# Fitting a nanobody to an S4 domain protein

The target is an RNA-binding S4 domain-containing protein from Verrucomicrobiota: MPIGEPDKVRLDRWLWSVRIFKSRNLATEACKKNWVKLDGHPAKPSKEIKVGDVITIKLGPLQKIVSVVGLIEKRTSAAKAGNYVADLTPPEAYEKAKQARLHLAPRIVSKKGIGRPTKKQRRELDDFLYPESSDK

The starting nanobody is: EVQLVESGGGVVQPGGSLRLSCAASGFGRGVPYAYWYRQAAGIERELIATISRTEKTRYVDSVKGRFTISRDNSENTMYLQMNSLRAEDTGLYYCARVEGNYGNPLYWGQGTLVTVSS

The two are predicted to dock like this:
């Protein structure tokens, strides 16, 4: 076990720690909405995870699949995230999500009856769907 | 050059068994996490089984109890024993693993076809 690795980590905190979600609240809400599954089953945000767990995350059109390869409870840098999470997502899932994003962005964003999204709304949707990929 | 080669696919009747192999070459030392996926026609690849560095295994519900992932570290080969096969198990089966640290992309084999039909 690496020095400083926590014994127990909540699912929602880990998801934030490895930068799958930009905030802890977003990670918690995703778990509550059943967008996050642990070993194929919906999991509560408070569920304790273990090394080797397989987590599926619905991020809009993308179904992201990751494995826990290390436990962490503090937010890590993007460069170091790969020490804790392995990306198991098939390449066609990323391509499918990219195509869906290109076709659906104007239609998905507005809940308030505004037909065409603004630049800000598109950026917010991109950040929600692809939190790691929106980083420049 | 790293390479994964699956074998052992074929045509089998429902209720039958197959053993798939995944031979790895060109990988460095270490036995990282390794994976089996399957792909039905027109569908994305589905992760179905994992094996950890310490040989702990995980399965999706649709194959749990019927499929067993294992490996032989001395031969750099992993296996998927498939028992009690069903028509819905038909598909292309891929093995996958990383080279080195987990920041690297998965390496994939070419797939081996399993057809379950009467």
């Amino acid at each position: 076990m690496p020095i400083g690795e926590p014994d127990k980590v909540r699912l929602d905190r880990w998801l934030w720690s490895v930068r799958i979600f930009k905030s802890r609240n977003l990670a918690t809400e995703a778990c509550k909405k059943n967008w996050v599954k642990l070993d194929g089953h919906p999991a509560k945000p408070s569920k304790e995870i273990k090394v080797g767990d397989v987590i599926t995350i619905k991020l809009g059109p993308l179904q992201k699949i990751v494995s826990v390869v290390g436990l962490i409870e503090k937010r890590t840098s993007a460069a170091k995230a790969g020490n804790y999470v392995a990306d198991l997502t098939p390449p066609e899932a990323y391509e499918k999500a990219k195509q869906a994003r290109l076709h659906l962005a104007p239609r998905i964003v507005s809940k308030k009856g505004i037909g065409r999204p603004t630049k800000k709304q598109r950026r917010e949707l991109d950040d929600f769907l692809y939190p790691e990929s929106s980083d420049k | 050059e790293v390479q994964l080669v699956e074998s052992g696919g074929g045509v089998v009747q429902p209720g039958g068994s197959l053993r798939l192999s995944c031979a790895a070459s060109g990988f460095g030392r270490g036995v990282p996490y390794a994976y089996w996926y399957r792909q039905a026609a027109g569908i994305e690849r589905e992760l179905i089984a994992t094996i950890s560095r310490t040989e702990k295994t995980r399965y999706v519900d649709s194959v749990k109890g019927r499929f067993t992932i294992s490996r032989d570290n001395s031969e750099n080969t992993m296996y998927l024993q498939m028992n009690s096969l069903r028509a819905e198990d038909t598909g292309l089966y891929y093995c996958a693993r990383v080279e080195g640290n987990y920041g690297n992309p998965l390496y994939w084999g070419q797939g081996t076809l399993v057809t379950v039909s009467s």

The target's site runs from acidic Asp39 and Asp53, across hydrophobic Val69, Ala86, Leu88 and Pro90, to a helix bearing Glu92 and Lys96. Numbering is sequential along each chain, without an antibody scheme.

Every structure and outcome here is computed, and none is measured. Each design edits the reference, the best binder so far.

## CDR2 and the central surface

Problem 1. Binder Arg58 forms salt bridges with target Asp39 and Asp53 and hydrogen-bonds to Gly52; binder Val98 has no steady contact. What follows from arginine 58 to lysine and valine 98 to leucine?

Solution. The design ranks higher and becomes the reference. Lys58 keeps the salt bridges but loses the hydrogen bond, while Leu98 reaches target Ala86. The added hydrophobic packing may help, though neither edit is isolated.

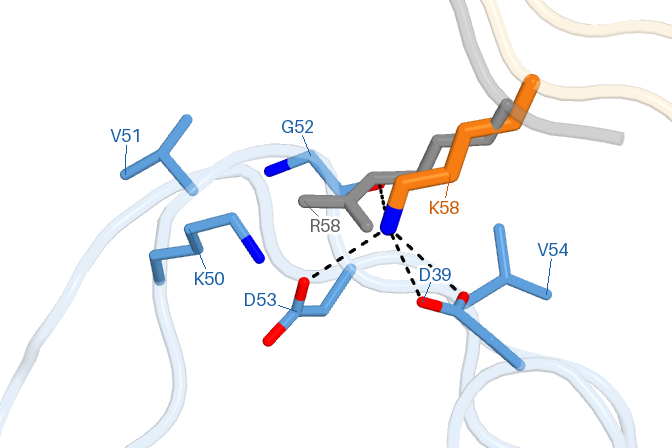
Arginine 58 (gray) to lysine (orange), beside target Asp39 and Asp53 (blue). The close-ups each come from a single predicted structure, whose polar contacts are dashed; a bond that most other predictions lack is treated as absent in the text.

Problem 2. Binder Leu98 and Leu106 rest on target Ala86 and Leu88. Binder Tyr102 grazes target Gly82, which shares a backbone hydrogen bond with binder Gly103. How do leucine 98 to valine, tyrosine 102 to serine, glycine 103 to arginine and leucine 106 to glycine fare?

Solution. They rank far lower, with no reliable placement on the target. Shrinking both leucines probably removes useful packing.

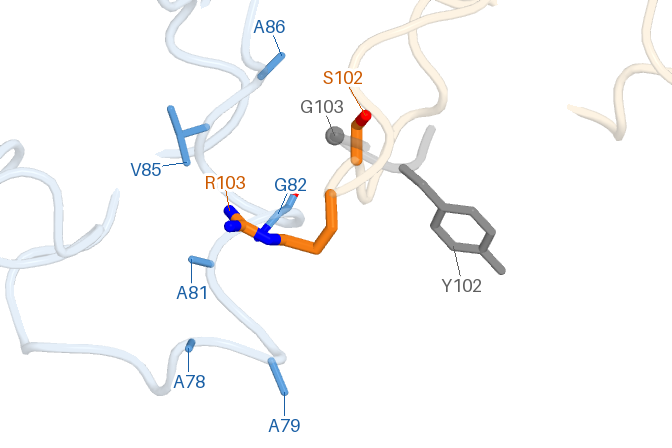
Glycine 103 to arginine and tyrosine 102 to serine, overlaid near target Gly82.

Problem 3. Binder Tyr33 and Tyr35 cover target Val69 and Leu88, respectively. What about tyrosine 33 to glycine and tyrosine 35 to glycine?

Solution. The design comes out far behind in the prediction, its position uncertain. Glycine has no side chain, so these hydrophobic partners presumably go uncovered.

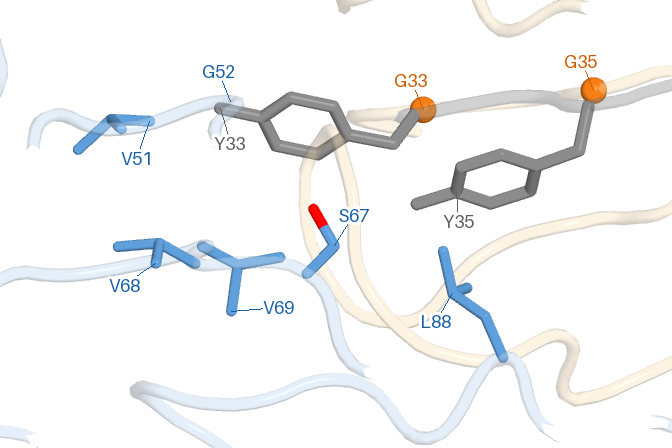
Tyrosines 33 and 35 to glycine, overlaid near target Val69 and Leu88.

Problem 4. Binder Ser52 and Thr54 lack steady partners. Do serine 52 to threonine and threonine 54 to aspartate matter?

Solution. The design ranks better, and both edits carry forward. Thr52 only brushes target Gly52 and Asp54 finds no partner, so the contacts do not explain the gain.

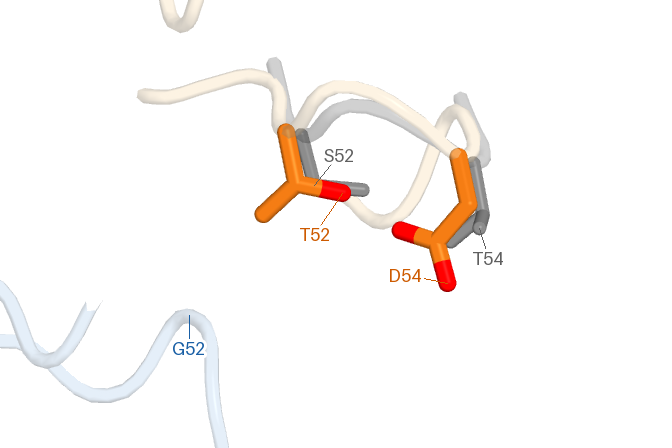
Serine 52 to threonine and threonine 54 to aspartate, with target Gly52.

Problem 5. Binder Tyr35 lies against target Leu88, and binder Thr52 skims target Gly52. Where do tyrosine 35 to lysine and threonine 52 to valine rank?

Solution. They rank far worse, and no dependable complex emerges. Lysine's charge plausibly suits hydrophobic Leu88 poorly.

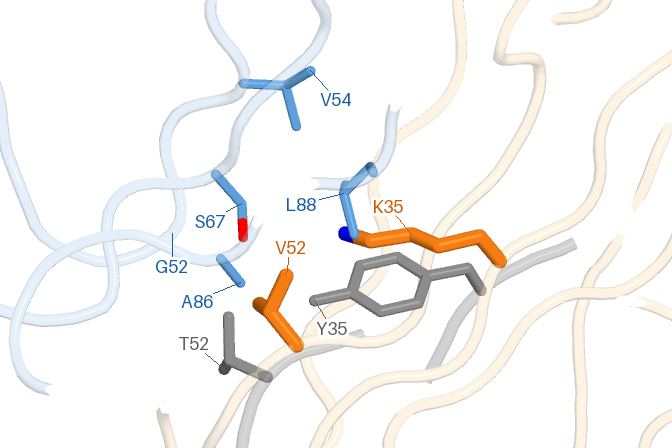
Tyrosine 35 to lysine and threonine 52 to valine, near target Leu88 and Gly52.

## CDR3 and its neighbors

Problem 6. Binder Tyr35, Lys58 and Tyr102 meet target Leu88, the aspartates and Asn83, respectively; binder Gly103 grazes target Gly82. What comes of tyrosine 35 to glutamine, lysine 58 to tyrosine, tyrosine 102 to leucine and glycine 103 to leucine?

Solution. The design ranks far lower and cannot be placed reliably. Losing the ring at 35 or the charge at 58 could be responsible.

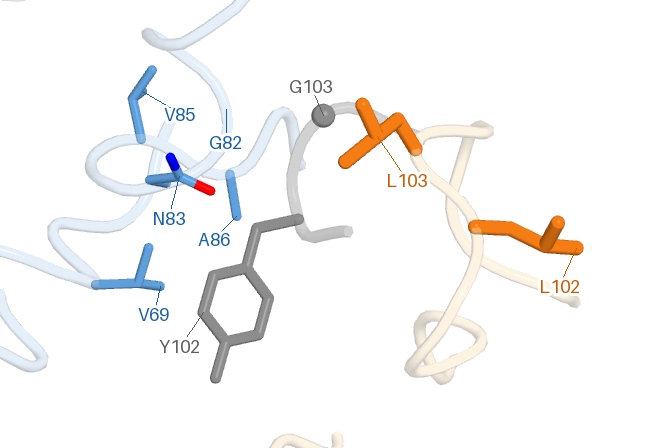
Tyrosine 102 and glycine 103 to leucine, overlaid near target Gly82 and Asn83.

Problem 7. Binder Tyr35 and Leu106 share target Leu88; binder Thr50 brushes target Val54, and binder Tyr102 meets target Asn83. What about tyrosine 35 to phenylalanine, threonine 50 to histidine, tyrosine 102 to tryptophan and leucine 106 to tyrosine?

Solution. The prediction puts this design far behind, without a trustworthy arrangement. The larger side chains may crowd the interface, or Tyr35's hydroxyl may matter.

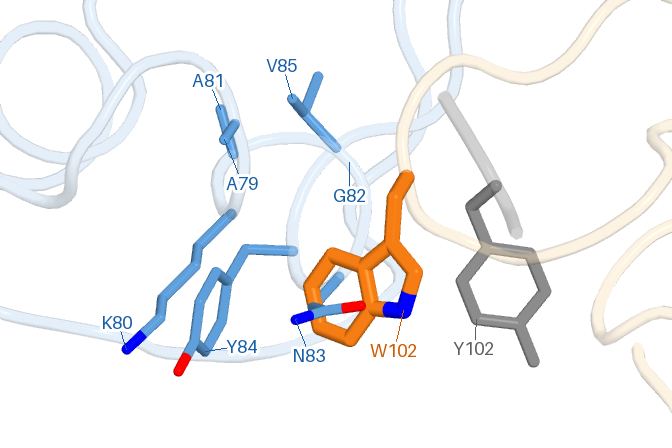
Tyrosine 102 to tryptophan, overlaid near target Gly82 and Asn83.

Problem 8. Binder Asn101 skims target Gly82, while binder Tyr102 leans on target Asn83. How do asparagine 101 to glycine and tyrosine 102 to serine fare?

Solution. The design ranks about level, and the reference stays. Ser102 still meets Asn83, suggesting that the ring is dispensable. Binder Tyr33 gains target Val51, while binder Leu47 leaves target Val54.

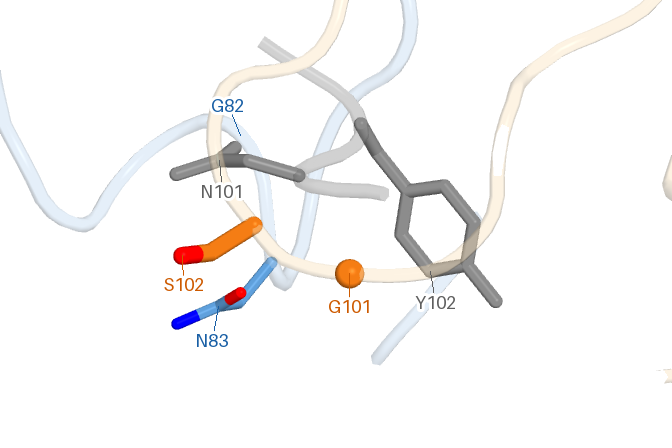
Asparagine 101 to glycine and tyrosine 102 to serine, overlaid near target Gly82 and Asn83.

Problem 9. Binder Tyr102 and Leu106 contact target Asn83 and Leu88. What follows from tyrosine 102 to tryptophan and leucine 106 to glutamine?

Solution. The design ranks far worse. The binder shifts, with Trp102 reaching target Ile20, Lys64, Ala81 and Val85, while polar Gln106 loses Leu88. The new packing apparently cannot compensate.

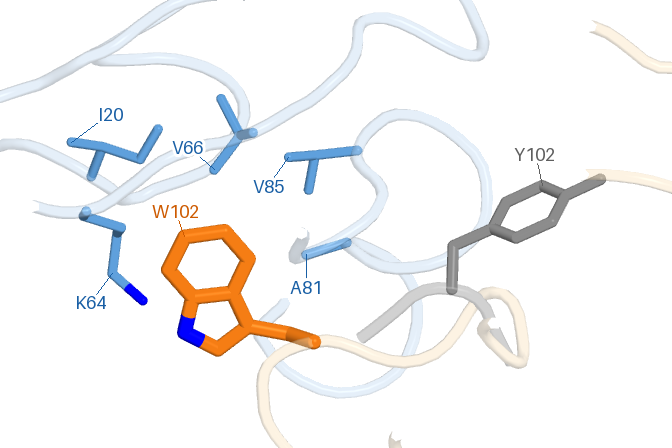
Tyrosine 102 to tryptophan, overlaid near target Ile20, Lys64 and Val85.

Problem 10. Binder Tyr33, Lys58, Leu98 and Leu106 meet target Val69, the aspartates, Ala86 and Leu88, respectively. Where do tyrosine 33 to valine, lysine 58 to tyrosine, leucine 98 to methionine and leucine 106 to valine rank?

Solution. They rank far lower, leaving the complex uncertain. Tyrosine cannot supply the salt bridges, and the reshaped hydrophobic side chains may fit poorly.

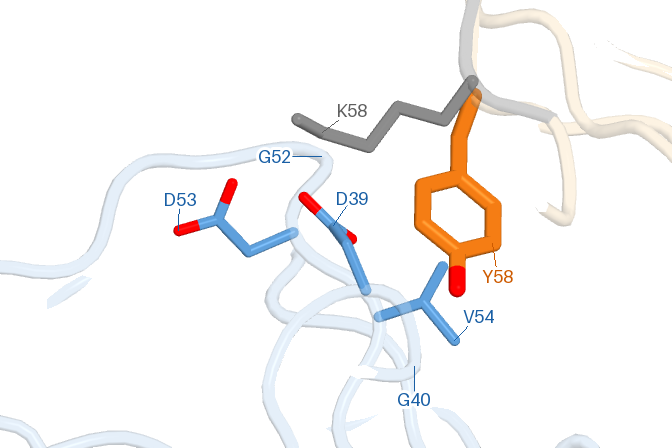
Lysine 58 to tyrosine, overlaid near target Asp39 and Asp53.

## The loops around target Val69 and Gly82

Problem 11. Binder Tyr33 covers target Val69; binder Arg29, Glu55 and Gly100 lack steady contacts. What about arginine 29 to serine, tyrosine 33 to aspartate, glutamate 55 to glycine and glycine 100 to isoleucine?

Solution. The design comes out ahead in the prediction and becomes the reference. Asp33 only grazes target Ser67 and Val69, and the other edited residues stay free. Binder Lys58 and Asn104 gain hydrogen bonds to the backbones of target Gly52 and Gly82, while binder Leu47 and Tyr102 lose packing. The benefit may be indirect, through loop shape.

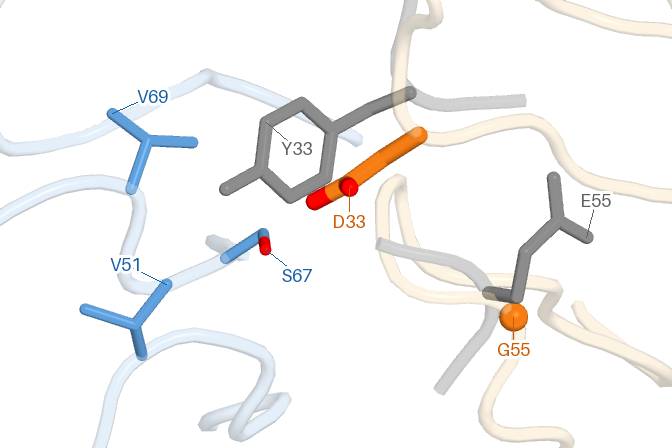
Tyrosine 33 to aspartate and glutamate 55 to glycine, with target Ser67 and Val69.

Problem 12. Binder Gly103 brushes target Gly82 and Asn83; binder Asn104 meets target Val69 and hydrogen-bonds to Gly82. How do glycine 103 to glutamine and asparagine 104 to leucine fare?

Solution. They rank lower. The binder shifts, Gln103 rests on Gly82, Leu104 loses contact, and Lys58 loses its bond to target Gly52. Leucine's side chain cannot hydrogen-bond, which probably contributes.

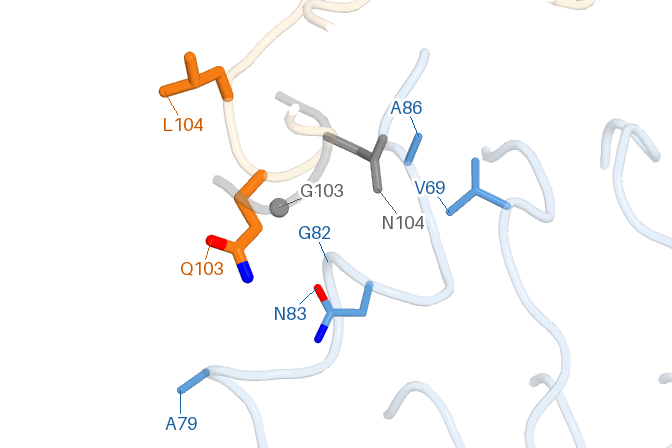
Glycine 103 to glutamine and asparagine 104 to leucine, near target Val69 and Gly82.

Problem 13. Binder Thr50, Arg53 and Gly103 skim target Val54, Val69 and Asn83, respectively; binder Leu106 covers target Leu88. What comes of threonine 50 to isoleucine, arginine 53 to glutamate, glycine 103 to tyrosine and leucine 106 to isoleucine?

Solution. The design ranks far worse. Yet Ile50 packs against Val54, Tyr103 hydrogen-bonds to Asn83, and Ile106 retains Leu88. These contacts leave the drop unexplained.

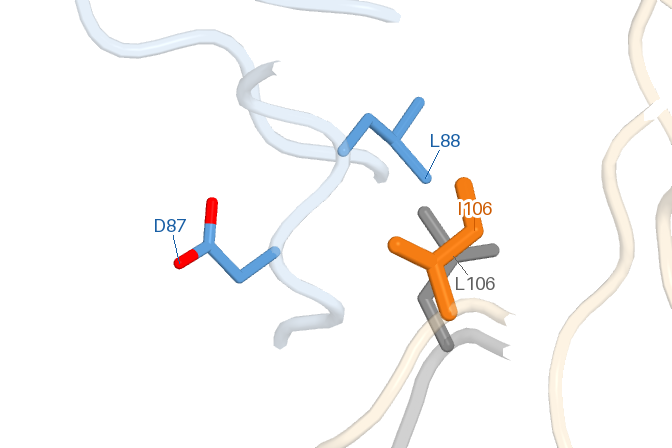
Leucine 106 to isoleucine, beside target Asp87 and Leu88.

## The target's acidic patch and Leu88

Problem 14. Binder Lys58 pairs with the target's aspartates. Binder Asp33 and Gly103 graze target Val69 and Gly82, both also partners of binder Asn104. What about aspartate 33 to isoleucine, lysine 58 to arginine, glycine 103 to asparagine and asparagine 104 to leucine?

Solution. The design falls far behind in the prediction. Arg58 keeps the salt bridges as the binder shifts, but Ile33 and Asn103 make only glancing contacts and Leu104 disengages. As in design 12, the CDR3 edits are plausible causes.

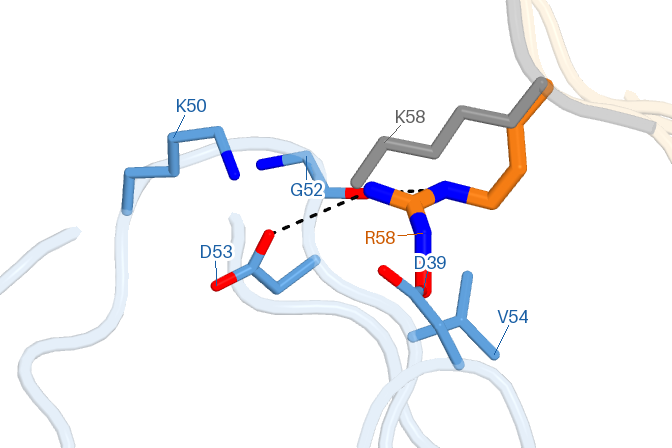
Lysine 58 to arginine, beside target Asp39 and Asp53.

Problem 15. Binder Ala34 and Lys56 lack steady partners; binder Gly103 brushes target Gly82, and binder Leu106 meets target Leu88. Where do alanine 34 to serine, lysine 56 to serine, glycine 103 to arginine and leucine 106 to glycine rank?

Solution. They rank far lower. Arg103 gains a backbone hydrogen bond with target Asp87, but Gly106 loses Leu88, and the shifted framework sheds contacts with target Pro91 and Glu92. Leu106 may help hold the binder in register.

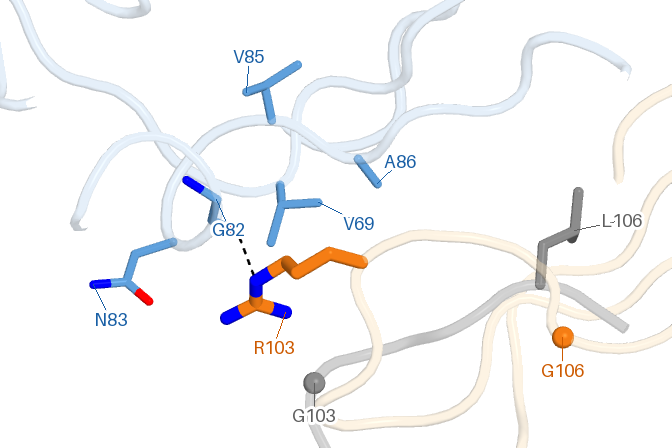
Glycine 103 to arginine and leucine 106 to glycine, overlaid near target Gly82 and Ala86.

Problem 16. Binder Tyr35 covers target Leu88, and binder Lys58 bridges target Asp39 and Asp53. What follows from tyrosine 35 to leucine and lysine 58 to tyrosine?

Solution. The design ranks far worse, with no convincing placement. The lost charge pairing, the smaller side chain at 35, or both may explain it.

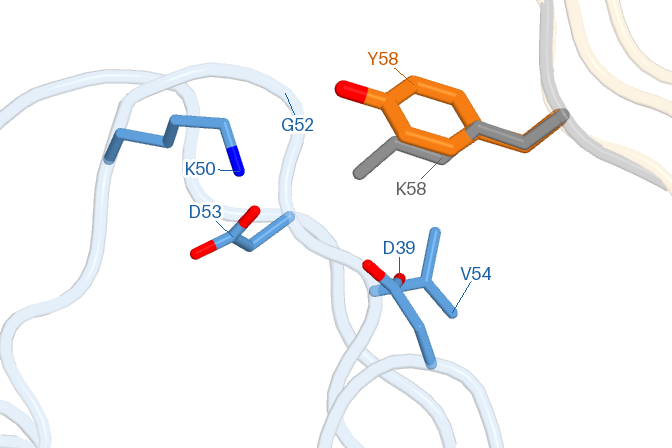
Lysine 58 to tyrosine, overlaid near target Asp39 and Asp53.

Problem 17. Starting from those same contacts, how do tyrosine 35 to leucine and lysine 58 to asparagine fare?

Solution. They come out far behind in the prediction. Leu35 still reaches target Leu88, but Asn58 merely skims target Asp39 and Gly52, and the binder shifts, losing framework contacts with target Pro91 and Glu92. The missing salt bridges likely contribute.

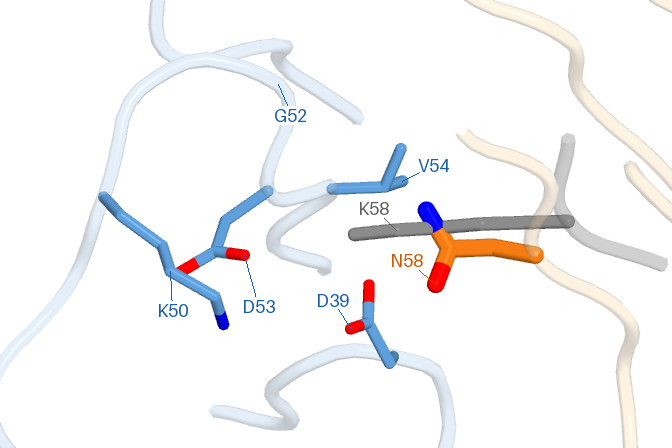
Lysine 58 to asparagine, beside target Asp39 and Gly52.

## The whole interface

The best overall is design 11, which ranks far higher than the start and carries the edits of designs 1, 4 and 11: EVQLVESGGGVVQPGGSLRLSCAASGFGSGVPDAYWYRQAAGIERELIATITRDGKTKYVDSVKGRFTISRDNSENTMYLQMNSLRAEDTGLYYCARLEINYGNPLYWGQGTLVTVSS

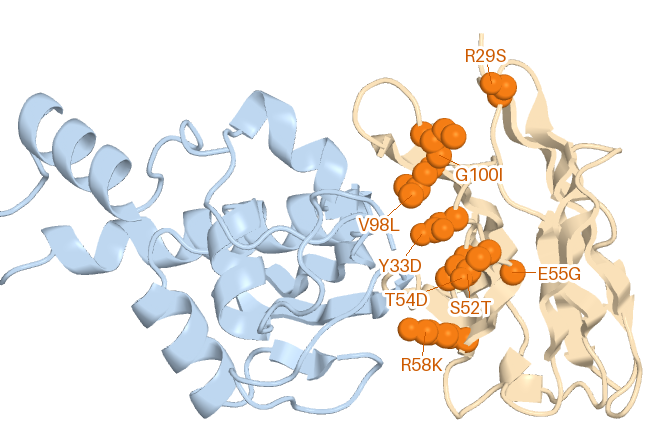
The final complex, with the target pale blue, the binder pale orange and changed side chains as orange spheres.

The predictions favor a positive side chain at binder position 58, facing target Asp39 and Asp53. They also favor an aromatic Tyr35 and an aliphatic Leu106 against target Leu88, Leu98 against target Ala86, and a polar Asn104 bonding to the backbone of target Gly82. The binder's unedited framework completes the interface: Tyr37 and Trp108 cover target Pro90, Gln39 and Arg45 bond to target Glu92, and Glu44 pairs with target Lys96.

Rings at binder positions 33 and 102 appear optional. The predictions disfavor neutralizing position 58 or replacing binder Tyr35, Gly103, Asn104 or Leu106, although none of these edits is tested alone.